Target, a DUF4333 domain-containing protein from Mycobacteroides abscessus (possibly a single domain of it): MRTLPKEQAEMLAKQRIEDATGTKFDSLVCNGPLDAIVGATQRCVLIANGEKAGVTLTTTKIEGDKINFDAEVDDHRLPG

Starting antibody Fv: VH: EVQLQQSGPELVKPGASVKVSCKASGYTATFYFMYWVKQNHGESLEWIAYIQNFVDKTFYNQKFQGKATVTLDKSSSTAFMHLNSLTSEDSAVYYCARKTFTSQFWGQGTLVTVSA VL: QAVVTQESALTTSPGETVTLTCRSSTGDVAGKYYANWVQEKPDHLFSGLIGVYSKRFPGVPARFSGSLTGDKAVLTITGAQTEDEAIYFCALEHNNVVVFGGGTKLTVL

In silico complex, binder last:
């Protein structure tokens, strides 16, 4: 099954969130890769200054070799 | 649901200072931005500043450098804006707004009137 | 320093589609700016409409949609209603600087 590898998903999702908000964050860590299937999801954690928020990546479109996705950040804090 | 309650109207003399508060109630988001906005004569909007709660950074419109100081008390979920050396040009309605990745809520506004 | 320009006023009718625009003086909006749209109704009632990724905020009617193209941000109201009569502001954000447009007064007759 074709995927966006974990490390690429992490880098691209962090960059997308930073671009969309004009804000820098410390890191984004995913549970695994993102499947190249429209509607597939992956859960990740966005980290800044020791605070953590959940992020959901959702595959939205496949354009040849490019896997397009949304990166949506949870509003509430993750447990410790 | 998030609600933003601002402090009441202020009537002050030229040269005075004022401190406007903005208390958020409802749920707390991990990452949010607290904005302050000036509405001139009920029409145009000017961004004053915002605070990022997650890195304790504040960003100001250059026009308001030295005029406005904004702070955030995370424990009470209350933002503050201090305006100094007031003139008649500072007479306006001032709004706070809280933005997250999925929401944007505005306070009801605080009227500041600077009159001799 | 960027200047953000909006139509000062637009008139439409119930059921019609209306498009509001928001342009940066630097001439490039898509790929540079985070754009958001805010509605002001009478008595200074401000509500966020469109935010990150040009998405509607929860609770905003589906007739509102946002997009970014080349030199502008666009708010579209598909099937305008009389309660949509309001002032609409865009705000463009880049490098921790926020600039509001002058606002568009929408009249629905």
């Amino acid at each position: 099954m074709r995927t966006l590898p974990k490390e690429q998903a992490e880098m691209l999702a962090k960059q997308r969130i930073e671009d969309a908000t004009g804000t820098k964050f410390d890191s984004l860590v995913c549970n695994g890769p993102l499947d190249a299937i429209v509607g597939a999801t992956q859960r990740c954690v966005l980290i800044a200054n020791g605070e953590k928020a959940g992020v959901t990546l959702t595959t939205t479109k496949i354009e040849g070799d490019k896997i397009n996705f949304d990166a949506e950040v949870d509003d509430h804090r993750l447990p410790g | 649901e998030v609600q933003l309650q601002q402090s009441g109207p202020e009537l002050v003399k030229p040269g005075a200072s004022v401190k406007v508060s903005c208390k958020a109630s409802g749920y707390t988001a991990t990452f949010y931005f607290m904005y302050w906005v000036k509405q001139n004569h009920g029409e145009s909007l000017e961004w004053i500043a915002y605070i990022q709660n997650f890195v304790d950074k504040t960003f100001y419109n250059q026009k308001f450098q030295g005029k406005a100081t904004v702070t955030l008390d995370k424990s009470s979920s209350t933002a503050f804006m201090h305006l100094n050396s007031l003139t008649s040009e500072d007479s306006a309605v001032y709004y706070c707004a809280r933005k997250t990745f999925t929401s944007q809520f505005w306070g009801q506004g605080t009227l500041v009137t600077v009159s001799a | 320093q960027a200047v953000v320009t909006q139509e000062s006023a637009l008139t439409t009718s119930p059921g019609e589609t209306v498009t509001l625009t928001c342009r940066s003086s630097t001439g490039d909006v898509a790929g540079k700016y985070y754009a958001n749209w805010v509605q002001e109704k009478p008595d200074h009632l401000f509500s966020g409409l469109i935010g990150v990724y040009s998405k509607r905020f929860p609770g905003v009617p589906a007739r509102f949609s946002g997009s970014l193209t080349g030199d502008k941000a666009v708010l579209t109201i598909t099937g305008a209603q009389t309660e949509d009569e309001a002032i609409y502001f865009c705000a463009l954000e880049h490098n921790n600087v926020v600039v509001f447009g002058g606002g568009t007064k929408l009249t629905v007759l």

The site spanned a helix carrying Ala20 and Thr21, the loop through Thr23 and Phe25, strands bearing Leu46 and Ala53, and an acidic stretch from Asp70 to Asp75. Binder residues are prefixed H: (heavy) or L: (light) and numbered sequentially along each chain; unprefixed residues are the target's. All structures and binding outcomes here were computed, not measured. The reference means the best design so far, initially the starting Fv.

## Design 1

L:p.Tyr34Met and L:p.Tyr53Val replaced two rings beside Ala20; L:Tyr53 also touched Arg16 and hydrogen-bonded to the Ala71 backbone. The predicted classification was affinity-reducing. No reliable pose emerged, perhaps because the light chain's hold on the helix had loosened.

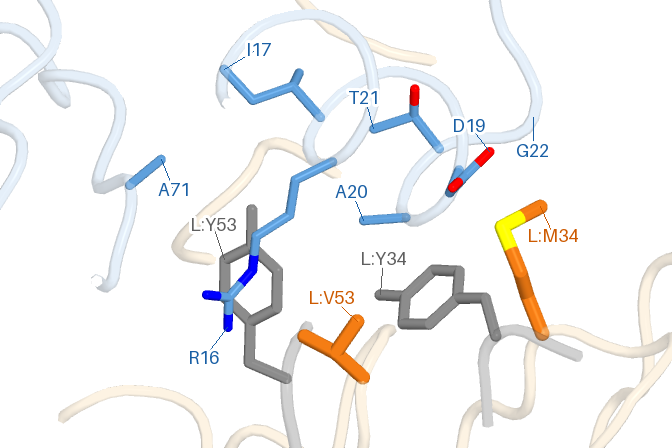
L:p.Tyr34Met and L:p.Tyr53Val near Arg16, Ala20 and Ala71, with old side chains gray, new ones orange and target residues blue. Dashes in these pictures mark polar contacts in a single prediction; the text follows the consensus of the predictions, so the two can differ.

## Design 2

H:p.Tyr27Gln changed a hydrogen-bond partner of Asp75, and H:p.Ser103Phe a residue that just grazed it. Given these, the variant was expected to bind less well than the reference. Its placement was uncertain; losing a ring or crowding the carboxylate could each have contributed.

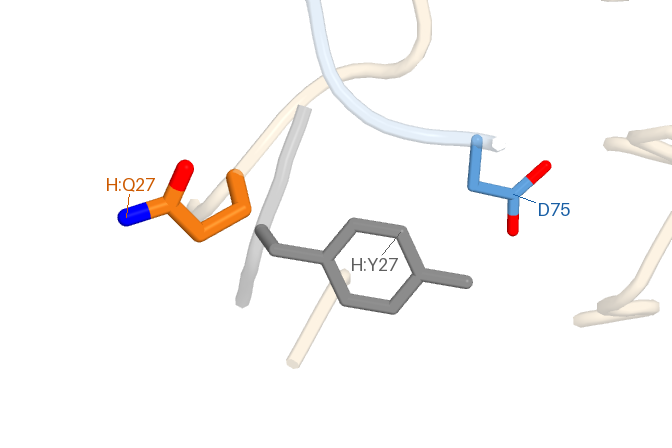
H:p.Tyr27Gln beside Asp75.

## Design 3

H:p.Phe31Ala and L:p.Tyr53Leu were examined together. H:Phe31 had lain against Phe25, Leu46, Ala48, Glu51 and Ala53, and L:Tyr53 against the helix. Predicted binding was greatly diminished. The complex could not be modelled confidently. Alanine probably left a largely hydrophobic patch uncovered, though neither mutation was isolated.

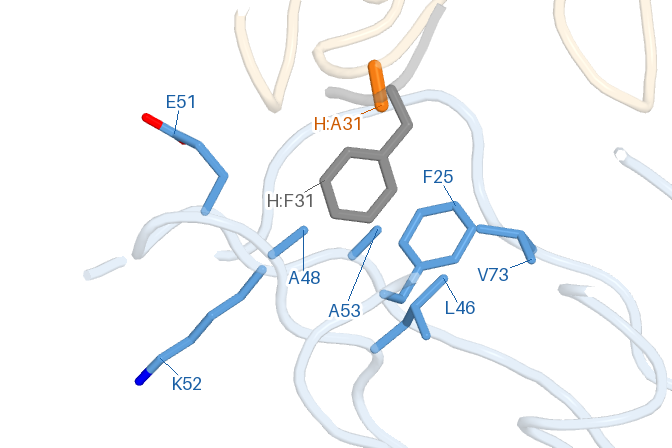
H:p.Phe31Ala, overlaid on the reference pose, near Phe25, Leu46 and Ala53.

## Design 4

H:p.Phe54Leu altered a contact with Thr23, Phe25 and Ala48, and H:p.Val55Phe a marginal one with Asn49. The pair was classified as strongly affinity-reducing in the prediction. No dependable pose resulted; shifting the ring one position along may have spoiled the loop's fit.

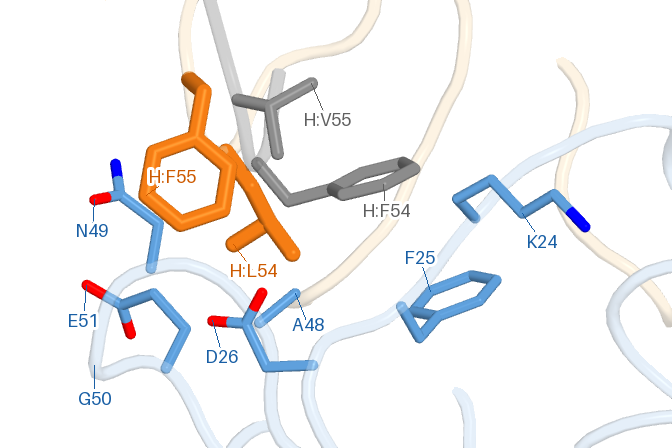
H:p.Phe54Leu and H:p.Val55Phe, overlaid on the reference pose, near Phe25, Ala48 and Asn49.

## Design 5

L:p.Tyr34Asn and L:p.Tyr53Arg put polar side chains in place of the tyrosines flanking Ala20. The variant was expected to roughly equal the reference. L:Asn34 touched Ala20 and hydrogen-bonded to its backbone, while L:Arg53 only brushed it. The new bond may have offset lost contacts; neither ring appeared indispensable here.

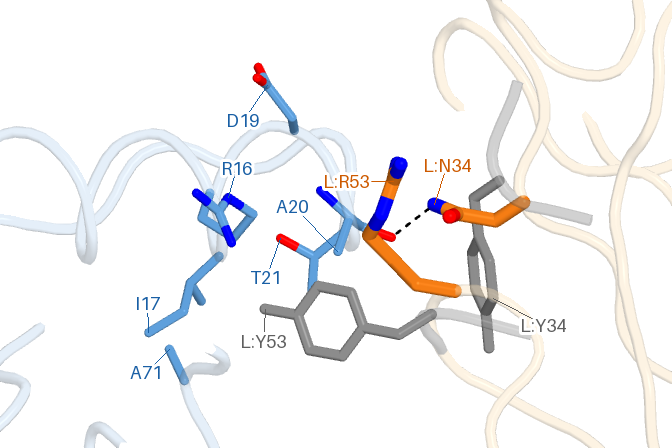
L:p.Tyr34Asn and L:p.Tyr53Arg near Arg16, Ala20 and Ala71.

## Design 6

H:p.Thr28Asp was examined alone, at a position that scarcely reached Asp75. Modelled binding was sharply diminished. No convincing pose remained. Repulsion from Asp75 was conceivable, but so slight an original contact explained little.

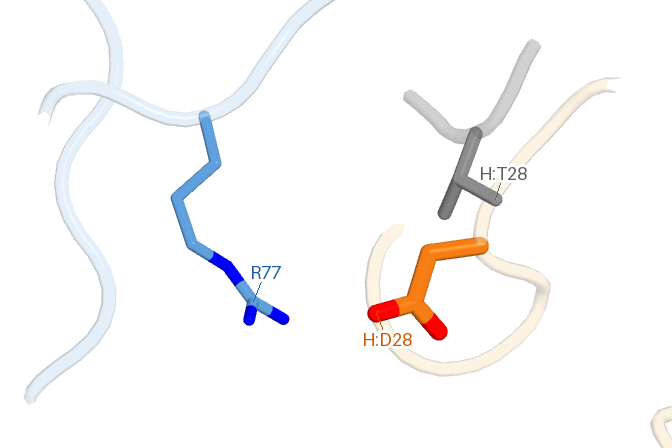
H:p.Thr28Asp, overlaid on the reference pose, near Arg77.

## Design 7

H:p.Val55Ile enlarged a residue at the fringe of Asn49, and H:p.Thr102Arg replaced a hydrogen-bond partner of Asp75. The predicted classification was strongly affinity-enhancing, and this became the reference.

H:Ile55 nestled against Thr23 and Phe25, its backbone bonding to Asn49, while H:Arg102 formed a salt bridge with Glu72. H:Phe31 also reached Val73, and H:Phe54 reached Leu46 and Glu51. Fuller hydrophobic packing and charge pairing were both plausible causes, but could not be separated.

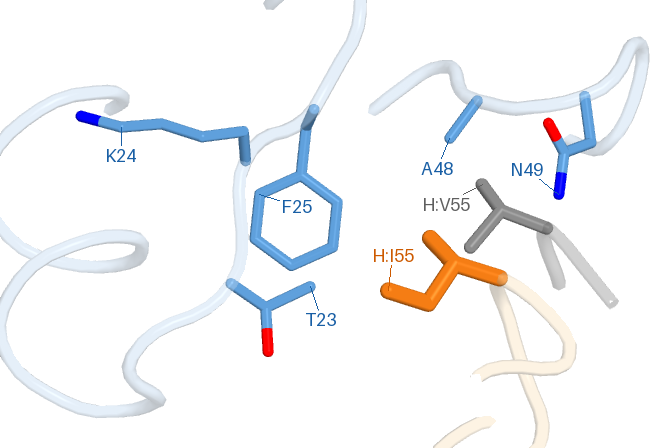
H:p.Val55Ile near Thr23, Phe25 and Asn49.

## Design 8

H:p.Thr100His changed a small residue that sat against Asp75 and hydrogen-bonded to it. The variant was expected to fall far short of the reference. Histidine bonded instead to the backbone of Val73, Asp74 and Asp75. Those bonds apparently could not replace a compact hydroxyl's fit with the carboxylate.

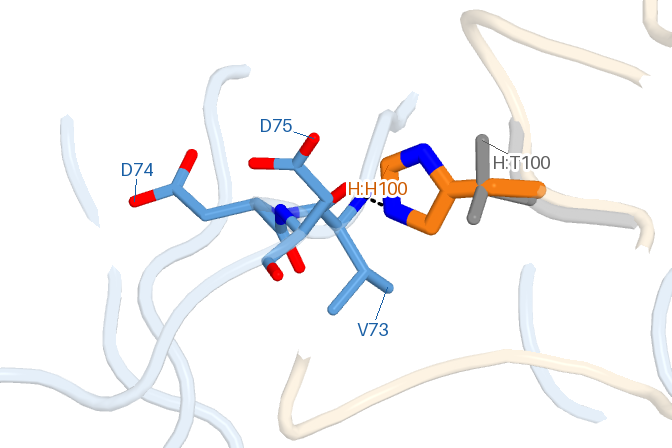
H:p.Thr100His beside Val73, Asp74 and Asp75.

## Design 9

L:p.Tyr34Phe and L:p.Lys55His were examined next. The tyrosine had touched Asp19 and Ala20, and the lysine had formed salt bridges with Asp70 and Glu72. Predicted binding dropped steeply. L:Phe34 kept its contacts, whereas the shorter, mostly uncharged L:His55 only hydrogen-bonded to Glu72, making lost charge pairing the likelier cause.

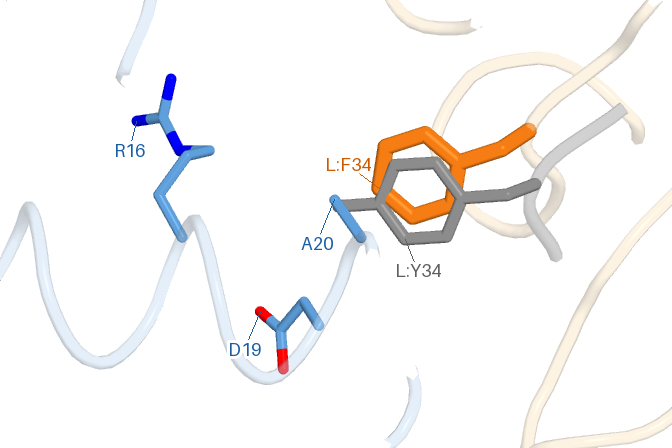
L:p.Tyr34Phe near Arg16, Asp19 and Ala20.

## Design 10

H:p.Thr100Ser trimmed a methyl group beside Asp75. L:p.Tyr53Phe removed the hydroxyl from a residue touching Arg16, Ala20 and Asp70 and bonded to the Ala71 backbone. The computed classification was strongly affinity-reducing. The pose became unreliable, suggesting that at least one of these small groups mattered.

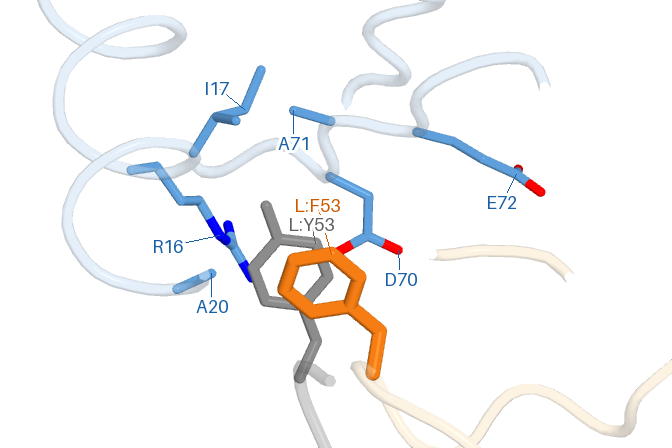
L:p.Tyr53Phe near Arg16, Ala20, Asp70 and Ala71.

## Design 11

H:p.Gln52Phe replaced a glutamine that, in the reference, hardly met Thr23. Given this mutation, the variant was expected to surpass the reference, and it was carried forward. The ring settled against Thr23 and Phe25, probably extending the hydrophobic cluster. Elsewhere, H:Ser103 gained a hydrogen bond to Asp75, while L:Tyr53 left the helix.

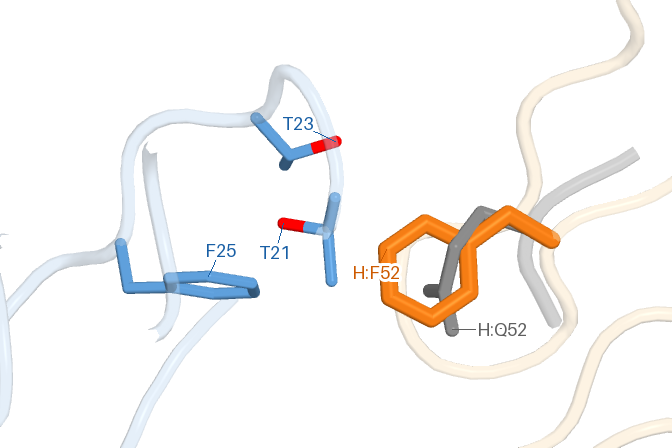
H:p.Gln52Phe near Thr21, Thr23 and Phe25.

## Design 12

H:p.Phe52Gln withdrew the ring from Thr23 and Phe25, and L:p.Tyr53Phe altered a residue lying along Asp70 to Glu72, bonded to the Ala71 backbone. Modelled binding was greatly diminished. H:Gln52 merely skimmed Thr23, and L:Phe53 touched only Ala20. The drop exceeded Design 11's gain, suggesting that the missing hydroxyl also cost something.

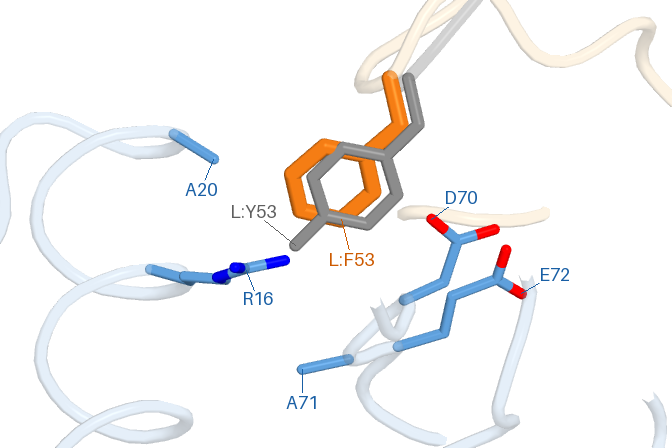
L:p.Tyr53Phe near Ala20, Asp70, Ala71 and Glu72.

## Design 13

H:p.Thr28Asp was tried again, with the threonine now just grazing His76. The predicted classification was affinity-neutral, and the reference stayed. Aspartate remained equally peripheral, though H:Ala29 lost contact with His76. The contrast with Design 6 suggested that the effect depended on the surrounding interface.

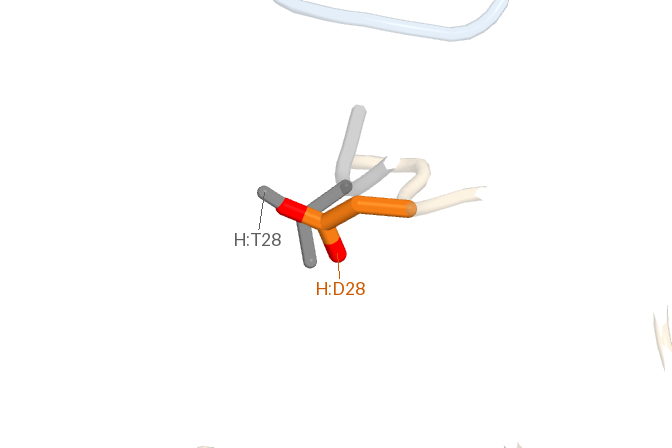
H:p.Thr28Asp, with no target residue close enough to draw.

## Design 14

H:p.Phe101Asn replaced a ring contacting Ala20, Thr21, Ala71 and Glu72, and L:p.Val52Phe enlarged a residue barely reaching Ala20. The variant was expected to trail the reference badly. H:Asn101 only bonded to the Val73 backbone, L:Phe52 met Ala20, and H:Phe31 lost Phe25 and Leu46. The added ring seemingly could not compensate for the lost central packing.

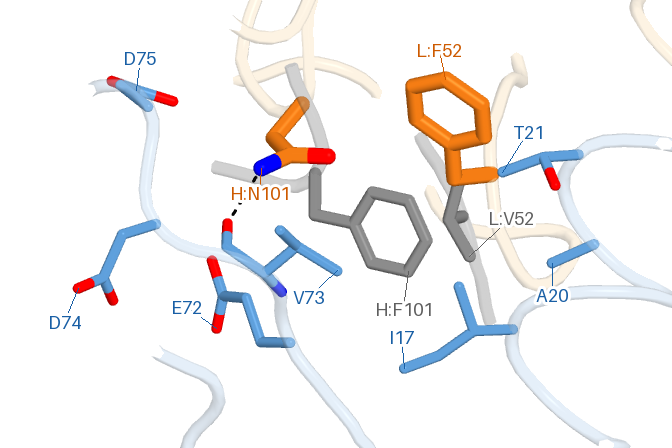
H:p.Phe101Asn and L:p.Val52Phe near Ala20, Thr21, Glu72 and Val73.

## Design 15

L:p.Tyr34Gln and L:p.Asn96His were examined together. The tyrosine had touched Asp19 and Ala20, and the asparagine had bonded to the Thr21 backbone. Predicted binding was enhanced, making this the reference.

L:Gln34 retained Ala20, L:His96 lay against Gly22 and bonded to its backbone, and L:Tyr53 regained Ala20. Glycine leaves its backbone accessible, which may have suited the flat, polar imidazole, although the gain belonged to the pair.

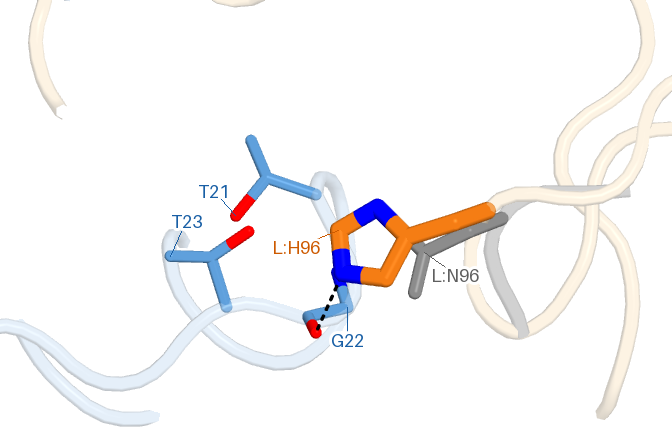
L:p.Asn96His beside Thr21, Gly22 and Thr23.

## Design 16

H:p.Tyr27Phe changed a residue touching His76 and Arg77 and bonded to the latter's backbone. H:p.Phe54Ile replaced a ring spanning Phe25, Leu46, Ala48 and Glu51 to Ala53. The computed classification was affinity-neutral, so neither was kept. H:Phe27 made no lasting contact, and H:Ile54 held only Ala48 and Glu51. H:Phe31 and H:Phe52 newly reached the helix, possibly compensating.

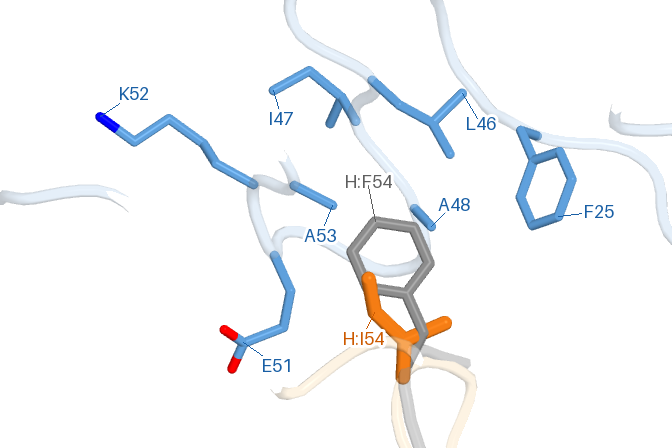
H:p.Phe54Ile near Phe25, Leu46, Ala48 and Glu51.

## Design 17

H:p.Phe31Tyr added a hydroxyl to the ring against Phe25, Leu46, Ala53 and Val73. L:p.Tyr53Ile replaced the residue touching Ala20 and bonded to Ala71. The variant was expected to bind far less well than the reference. H:Tyr31 shifted toward Glu51, Lys52 and Arg77, and L:Ile53 had no stable contact. The hydroxyl may have drawn the ring off its hydrophobic patch, compounding the light-chain loss.

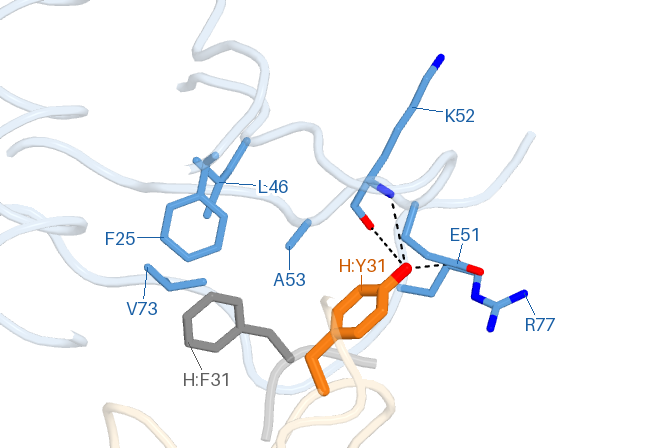
H:p.Phe31Tyr near Phe25, Leu46, Glu51 and Lys52.

## Design 18

H:p.Phe54Met and H:p.Phe101Tyr were examined together. The first ring had covered Phe25 and the neighbouring strands, the second Ile17, Ala20, Thr21, Glu72 and Val73. Predicted binding was sharply diminished. H:Met54 kept the strands but lost Phe25, and H:Tyr101 lost the helix. Since H:Ile54 had been tolerated without Phe25, a poorly accommodated hydroxyl on H:Tyr101 seemed the likelier cause.

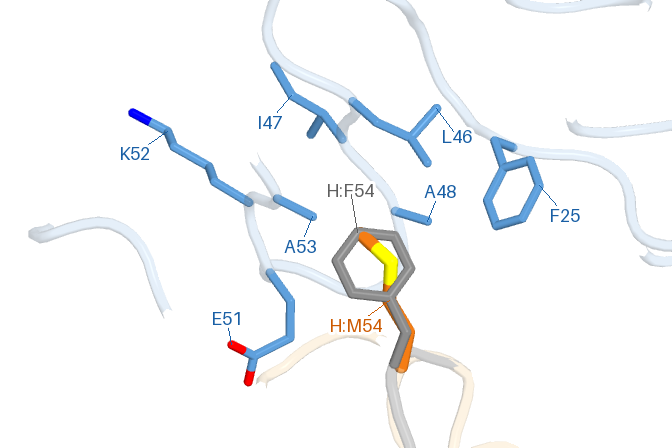
H:p.Phe54Met near Phe25, Leu46, Ala48 and Glu51.

## The resulting Fv

Design 15 was the overall best, with a confidently modelled interface and much stronger predicted binding than the start. It carried H:p.Gln52Phe, H:p.Val55Ile, H:p.Thr102Arg, L:p.Tyr34Gln and L:p.Asn96His.

Final sequence: VH: EVQLQQSGPELVKPGASVKVSCKASGYTATFYFMYWVKQNHGESLEWIAYIFNFIDKTFYNQKFQGKATVTLDKSSSTAFMHLNSLTSEDSAVYYCARKTFRSQFWGQGTLVTVSA VL: QAVVTQESALTTSPGETVTLTCRSSTGDVAGKYQANWVQEKPDHLFSGLIGVYSKRFPGVPARFSGSLTGDKAVLTITGAQTEDEAIYFCALEHNHVVVFGGGTKLTVL

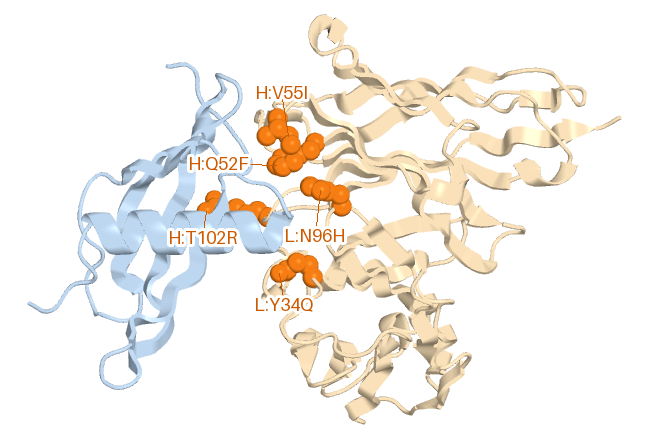
The final complex, target pale blue and binder pale orange, with side chains that differ from the start as orange spheres.

## What the target wanted

The predictions favored a hydrophobic centre: H:Phe31 over Phe25, Leu46 and Val73, H:Phe101 between the helix and Val73, and H:Phe52 and H:Ile55 around Thr23. H:Phe54 covered the strands, though isoleucine was tolerated there in one pairing.

Along the acidic stretch, they favored positive charges at H:Arg102 and L:Lys55, small hydroxyl-bearing H:Thr100 and H:Ser103 at Asp75, and L:Tyr53 bonded to the Ala71 backbone. Polar L:Gln34 and L:His96 together suited Ala20 and Gly22.

Changes to avoid, judged mostly from paired mutations, were shrinking or hydroxylating H:Phe31 or H:Phe101, replacing H:Thr100, removing the charge of L:Lys55, and putting a purely nonpolar residue in place of L:Tyr53. New backbone hydrogen bonds did not rescue predicted binding when the central packing was lost.